Researcher: The target is immunity protein 53 of a Flavobacteriaceae polymorphic toxin system: MEPLDYNGFLKTLAEENPSEKWPASIQSLWFDAQGNWEASHNIAQDIHDNTGSWIHAYLHRKEGDDWNAGYWYGKAGRPFPKISLGEEFKQLVLFVLETDFPKQ

The starting design is an 89-residue minibinder: GVEELERVVDALIEALRQAGDDEELAIIILRALGGTIEELLREAAAAGGARRHEIRRRIRKHRRRVHVTADKYRRNPEVMAIMEEHFIK

The predicted pose of the binder on its target:
């Protein structure tokens, strides 16, 4: 199942696993949505671009490590957010679906 | 063991809080903290399974404590090198 939009992404959470064919960014966010912070973090830390840095920062903000989060927001070229964690998650998913999951 | 290493972390964090403006002392303490974190990571790897996940979660807590305590030294490049090596993960 390919998550073509935000609601489609949410529907994939009914599956037991993300697709190994998905971009790593989507797989990372999938694990976070399942509550598996460690799996999400392990994937994100190996994505060596602004997208990986943004997911990485979000995960540390979610766990309450604002110092580490601030470091990674800086690497992503983004300010520390003022929106909720839930709103940032949705923005992250929308961003990676648009950028890392090209339309066919 | 893990609990002994964690008592060392607690003592080193307290020493770091007391280092004040002594950046040379802070660097020595941070290197010792980094070494202790690496020992905890080795203990987690050796334990495996659920114990590995538990120790890793506790390491994240220790790293957060170090972040807060070391923040005042952030302009020191040697401090930041140690932070990047052991504590920014």
């Amino acid at each position: 199942m390919e998550p073509l939009d935000y609601n489609g992404f949410l529907k994939t959470l009914a599956e037991e696993n993300p697709s190994e064919k998905w971009p790593a960014s989507i797989q990372s966010l999938w694990f976070d949505a399942q509550g598996n912070w460690e799996a999400s973090h392990n994937i994100a830390q190996d994505i060596h671009d602004n997208t990986g840095s943004w997911i990485h920062a979000y995960l540390h903000r979610k766990e309450g490590d604002d110092w580490n989060a601030g470091y990674w927001y800086g690497k992503a070229g983004r300010p520390f957010p003022k929106i909720s964690l839930g709103e940032e998650f949705k923005q992250l998913v929308l961003f990676v679906l648009e950028t890392d999951f090209p339309k066919q | 063991g893990v609990e002994e290493l964690e008592r060392v972390v607690d003592a080193l964090i307290e020493a770091l809080r007391q280092a004040g403006d002594d950046e040379e002392l802070a660097i020595i303490i941070l290197r010792a903290l980094g070494g202790t974190i690496e020992e905890l990571l080795r203990e987690a790897a050796a334990a495996g399974g659920a114990r590995r996940h538990e120790i890793r979660r506790r390491i994240r807590k220790h790293r957060r404590r170090v972040h807060v305590t070391a923040d005042k030294y952030r302009r020191n490049p040697e401090v930041m090198a140690i932070m990047e090596e052991h504590f920014i993960k």

Where do they meet?

Modeller: The binder's third and fourth helices and its tail lie against a mostly helical site. There the target offers aromatic W37, W67, Y71 and W72, acidic E38, E63 and D65, and polar N68, H41, H56 and H60. Every structure and outcome here is computed rather than measured.

Researcher: Could H to R at position 53, with E to V at position 84, boost the binder's affinity?

Modeller: No, predicted binding falls. In the binder's third helix, H53 hydrogen-bonds to target E38, whereas arginine finds no lasting partner. V84, in the fourth helix, rests more fully against target Y71, and binder R60 gains a salt bridge to E38, but apparently neither compensates. The start remains the running best.

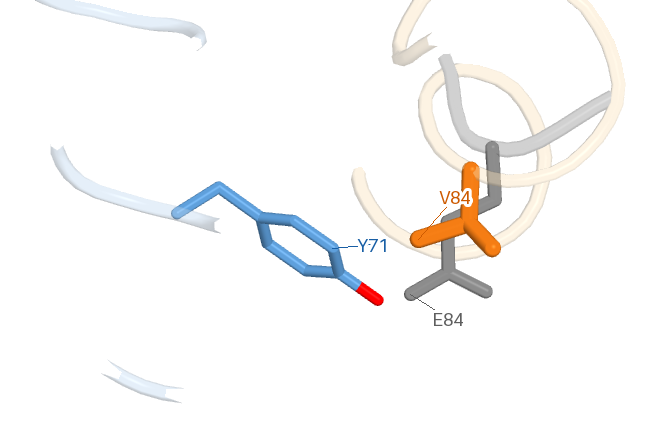
E to V at position 84 beside target Y71, with the old side chain gray, the new one orange and target residues blue. Only one of the repeated predictions is pictured each time, with dashes for its possible hydrogen bonds; a bond that most other predictions lack is treated as absent in the text.

Researcher: How would you describe the impact of E to V at position 84 with I to W at position 88?

Modeller: Strongly negative, by prediction. I88, in the binder's tail, nestles against target W67, Y71 and W72, and the mutant cannot be placed reliably on the target. Since the previous mutant docks with V84, I suspect tryptophan is too bulky here.

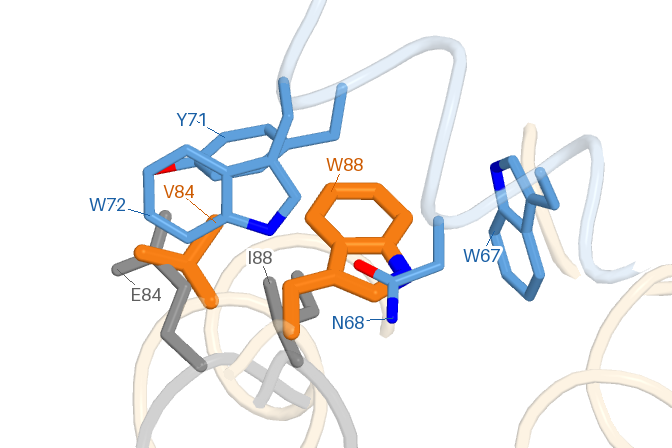
I to W at position 88 and E to V at position 84, with target W67, N68, Y71 and W72.

Researcher: I'm tempted to skip R to P at position 60 with F to K at position 87. Would I miss a better binder?

Modeller: No, predicted binding declines sharply. Binder R60 lies against target W37 and forms a salt bridge with E63, while binder F87 grazes target N68. The mutant has no dependable binding mode. Proline removes the charge and may distort the third helix, though either mutation could be responsible.

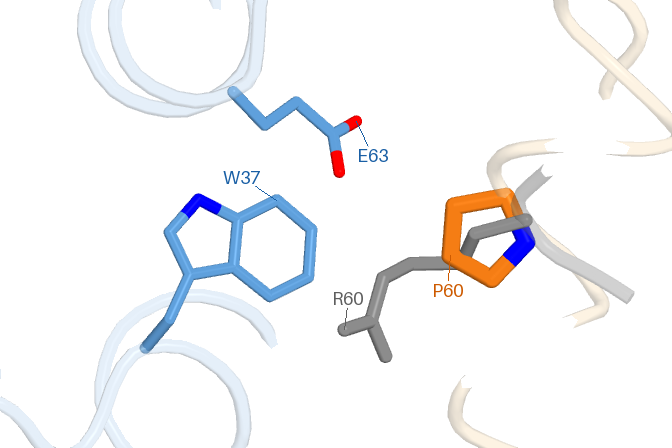
R to P at position 60, laid onto the earlier pose, with target W37 and E63.

Researcher: Say whether H to Y at position 53 with R to N at position 64 hurts or helps.

Modeller: Neither, in the predictions. Tyrosine trades the hydrogen bond to target E38 for packing, and asparagine touches target D65 as arginine does. Binder R60 gains a salt bridge to E38, while binder M80 and M83 leave target W67. These shifts may cancel, and neither mutation is kept.

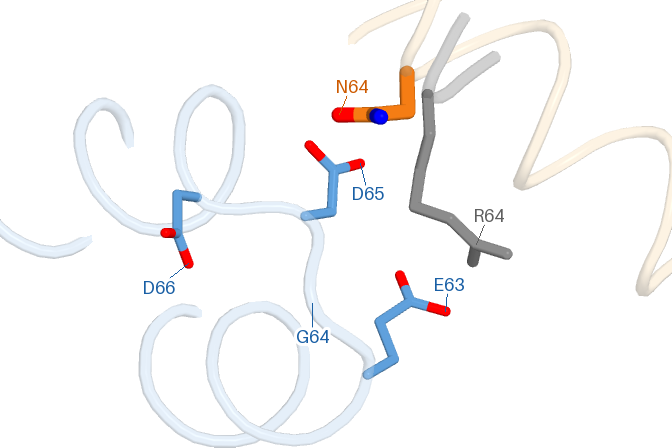
R to N at position 64, with target E63, G64, D65 and D66.

Researcher: Would R to K at position 56 with F to Q at position 87 be a gain or a loss?

Modeller: A large predicted loss. Binder R56 forms a salt bridge with target E38, and F87 only brushes target N68, yet the mutant yields no convincing complex. Lysine preserves the charge, so losing the phenylalanine seems the likelier cause.

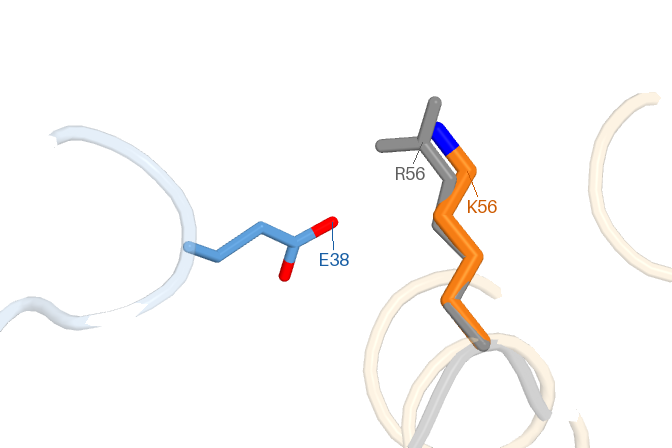
R to K at position 56, laid onto the earlier pose, with target E38.

Researcher: True or false: R to L at position 60 with E to Q at position 84 strengthens binding.

Modeller: False; modelled binding gets much weaker, with no trustworthy placement. Binder E84 only skims target Y71, so suspicion falls on position 60. Leucine suits a helix and might cover target W37, but cannot replace the salt bridge to E63.

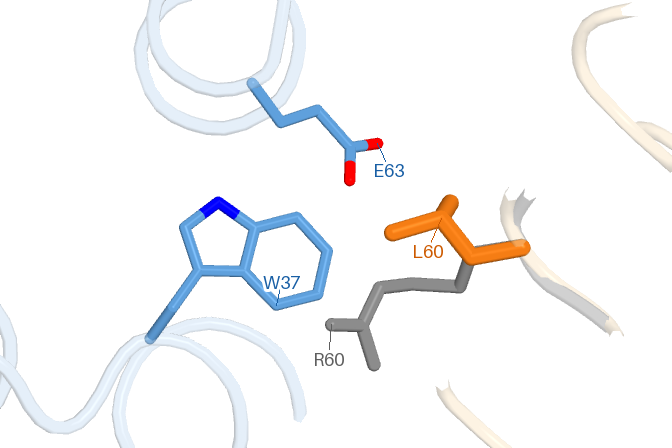
R to L at position 60, laid onto the earlier pose, with target W37 and E63.

Researcher: Could M to D at position 83 with K to N at position 89 raise affinity?

Modeller: No, it is expected to drop steeply, and the docking becomes uncertain. Binder M83, in the fourth helix, leans on target W67, where a charged aspartate is probably unwelcome. The binder's terminal K89 hydrogen-bonds to target H41, H56 and H60 through its backbone, so its side chain's role is less clear.

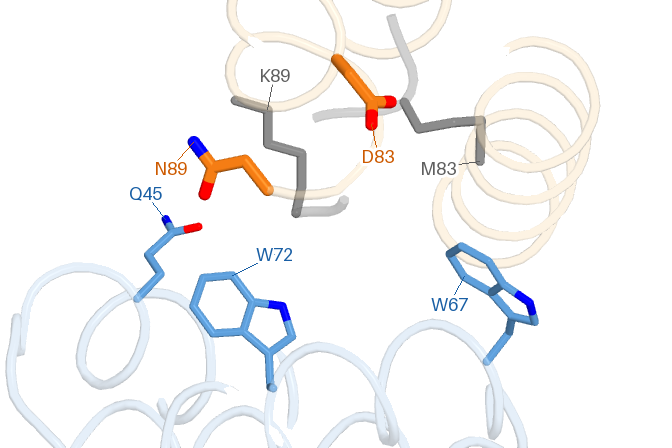
K to N at position 89 and M to D at position 83, with target Q45, W67 and W72.

Researcher: What is the impact of H to L at position 67 with I to L at position 88?

Modeller: Positive, the predictions say, and this becomes the running best. In the third helix, L67 gives up histidine's hydrogen bond to target D65 but stays against W67 and N68. Binder L88 keeps target W67 and Y71 and exchanges W72 for N68. A nonpolar residue at 67 may suit the tryptophan ring better, but neither mutation is isolated.

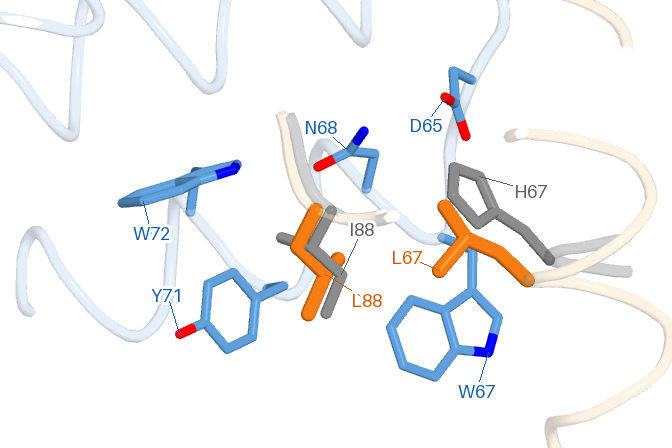
I to L at position 88 and H to L at position 67, with target D65, W67, N68, Y71 and W72.

Researcher: If I drop H to R at position 53 with L to Y at position 67, do I miss a better binder?

Modeller: No, computed binding declines. Tyrosine restores the hydrogen bond to target D65 while touching W67 and N68, but R53 again loses target E38. Binder M80 also slips off target W67, and L88 off N68. Both mutants carrying R53 fare worse, which casts suspicion on the arginine.

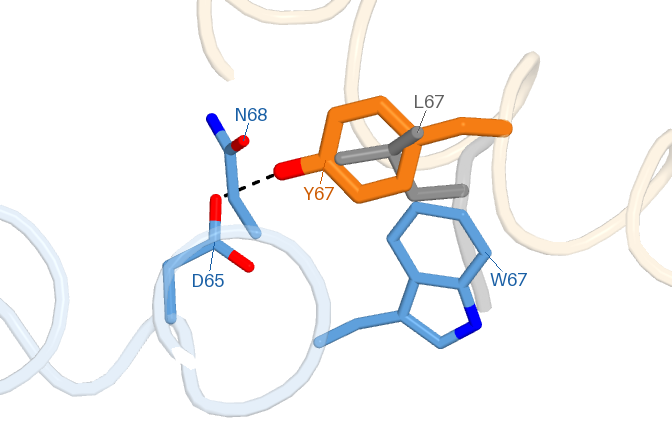
L to Y at position 67, with target D65, W67 and N68.

Researcher: Does R to K at position 74 with L to I at position 88 hurt or help?

Modeller: It helps predicted binding, and both mutations enter the running best. The restored I88 regains target W72 in place of N68. In the third helix, R74 just reaches target W67, while K74 has no steady contact. Binder M80 and E84 lose their packing on target W67 and Y71, respectively, so the contacts don't clearly explain the gain.

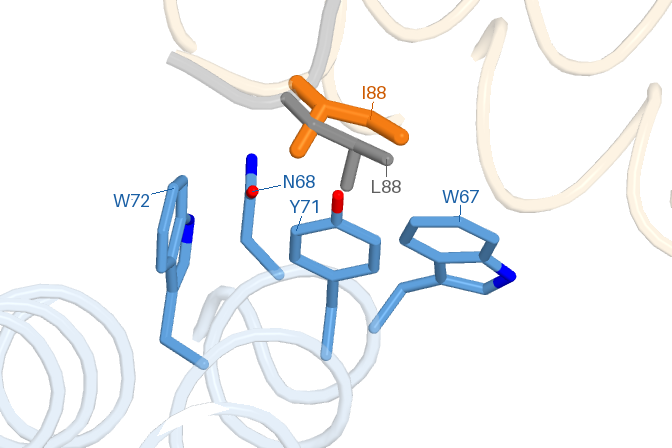
L to I at position 88, with target W67, N68, Y71 and W72.

Researcher: Is L to F at position 67 with K to S at position 89 a gain or a loss?

Modeller: A heavy loss, as modelled. In the running best, L67 sits on target W67 and the K89 backbone bonds to target H41 and H56; the mutant has no reliable fit. Phenylalanine may crowd the site, but the similarly large tyrosine still docks, which points toward the lost lysine.

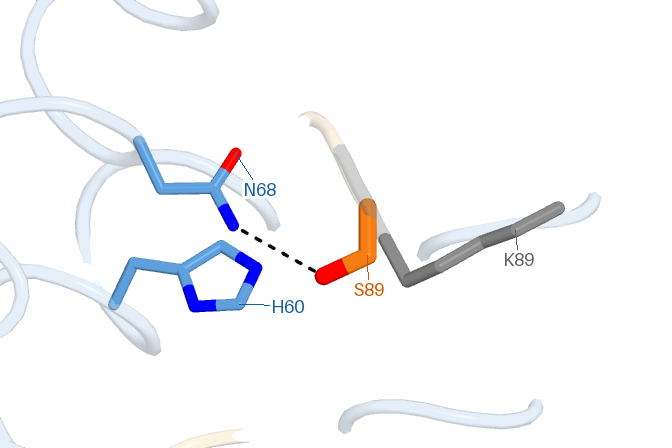
K to S at position 89, with target H60 and N68.

Researcher: True or false: L to I at position 67 with F to T at position 87 strengthens binding.

Modeller: False; predicted binding is far weaker. With no credible complex, I cannot follow binder L67's contact with target W67 or F87's light touch on N68. Both replacements branch near the backbone, which helices tend to dislike. F87 may also support the binder's own fold.

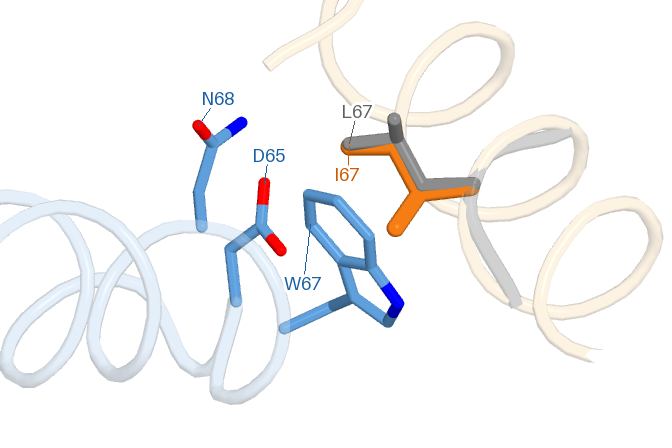
L to I at position 67, laid onto the earlier pose, with target D65, W67 and N68.

Researcher: Could E to D at position 6 with A to R at position 50 boost affinity?

Modeller: No, it is expected to stay level. These positions, in the binder's first and third helices, make no lasting target contact before or after, which probably explains it. The running best stands.

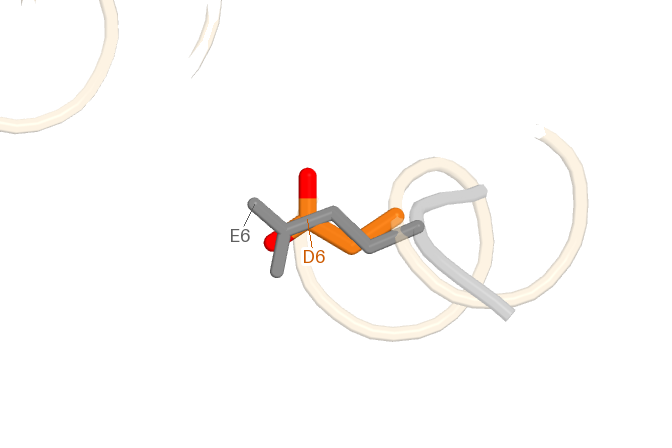
E to D at position 6, with no target residue close enough to draw.

Researcher: How would you describe the effect of R to N at position 56 with R to A at position 64?

Modeller: Positive, by prediction, giving a new running best. Binder N56 replaces the salt bridge to target E38 with a hydrogen bond. A64 loses arginine's hydrogen bond to the backbone of target E63 but still meets D65. Shorter side chains may cost less to hold still, though the credit belongs to the pair.

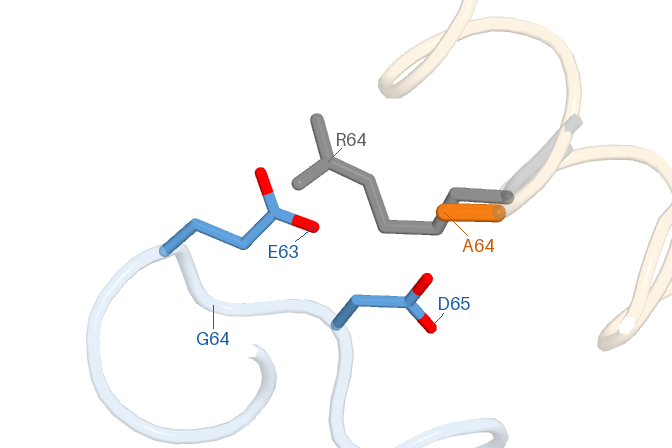
R to A at position 64, with target E63, G64 and D65.

Researcher: Would leaving out M to L at position 83 with I to L at position 88 mean missing a better binder?

Modeller: No, it is predicted to bind about the same and is not kept. L83 has less contact with target W67 than methionine has, and L88 swaps target W72 for N68. Binder M80 and E84 settle onto target W67 and Y71, perhaps compensating, while a K89 backbone bond moves from target H56 to H60.

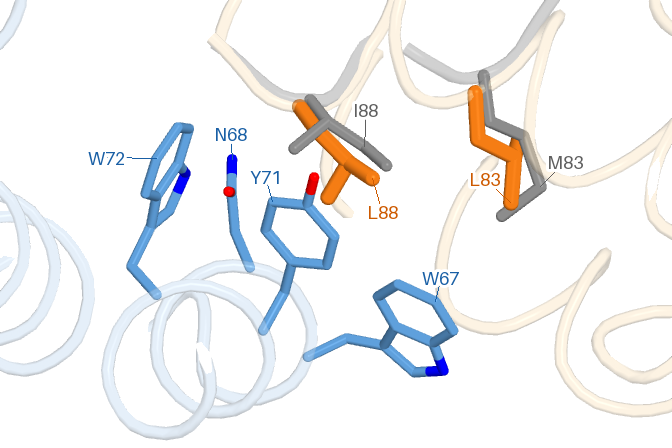
I to L at position 88 and M to L at position 83, with target W67, N68, Y71 and W72.

Researcher: Say whether H to S at position 53 with I to L at position 88 hurts or helps.

Modeller: Neither, as computed, so the running best stays. Serine preserves the hydrogen bond to target E38, suggesting a small polar group suffices. L88 again trades target W72 for N68, binder K74 and M80 pick up target W67, and the K89 backbone again switches from target H56 to H60.

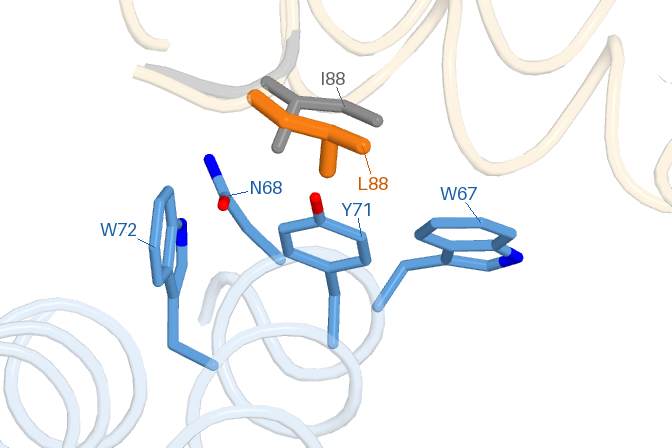
I to L at position 88, with target W67, N68, Y71 and W72.

Researcher: Would M to F at position 83 with I to W at position 88 be a gain or a loss?

Modeller: A large predicted loss. Binder M83 and I88 both press on target W67, with I88 also reaching Y71 and W72, and the mutant finds no secure placement. The bigger rings probably overfill this space, consistent with the other mutant carrying W88.

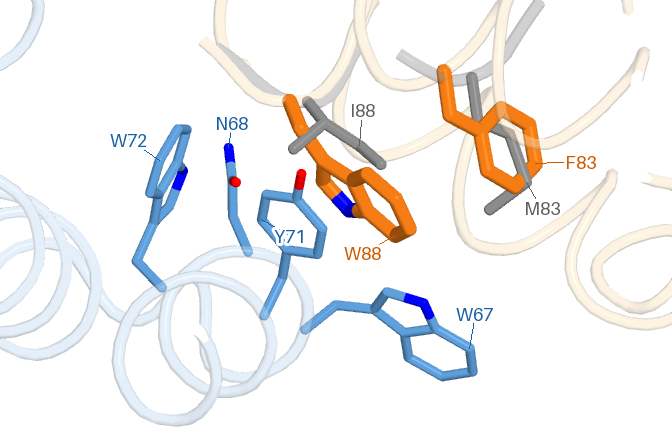
I to W at position 88 and M to F at position 83, with target W67, N68, Y71 and W72.

Researcher: Which design ranks highest overall?

Modeller: The one carrying R to N at position 56, R to A at position 64, H to L at position 67 and R to K at position 74. It is predicted to bind far better than the start, with a confidently modelled interface: GVEELERVVDALIEALRQAGDDEELAIIILRALGGTIEELLREAAAAGGARRHEINRRIRKHRARVLVTADKYKRNPEVMAIMEEHFIK

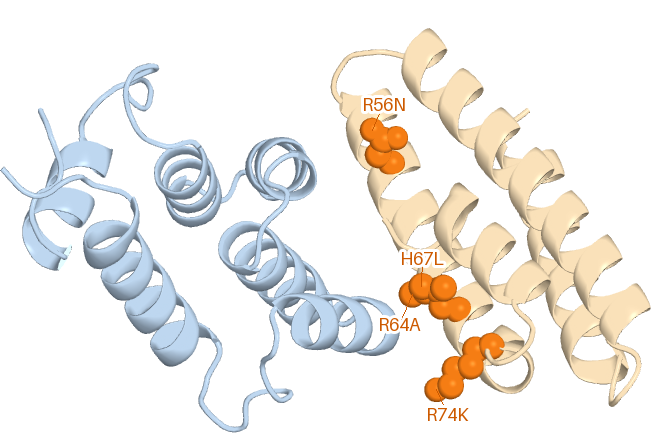
The whole final complex, with the target pale blue, the binder pale orange and side chains that differ from the start as orange spheres.

Researcher: What does this target want from a binder?

Modeller: The predictions favor medium-sized nonpolar side chains around target W67: binder L67, M83 and I88, with leucine tolerated at 83 and 88. Hydrogen bonds border that patch, from binder D71 to target W67, E84 to Y71, and the F87 backbone to N68.

Along the acidic stretch, they favor binder R60 against target W37 and E63, hydrogen-bonding residues such as H53 and N56 facing target E38, and a small A64 beside target D65. Not every acid seems to need a positive partner.

They also favor keeping binder F87 and K89, the latter bonding through its backbone to target H41 and H56. They disfavor replacing R60, or placing arginine at 53, tryptophan at 88, or aspartate or phenylalanine at 83. Because the mutations come in pairs, each single-position preference remains an inference.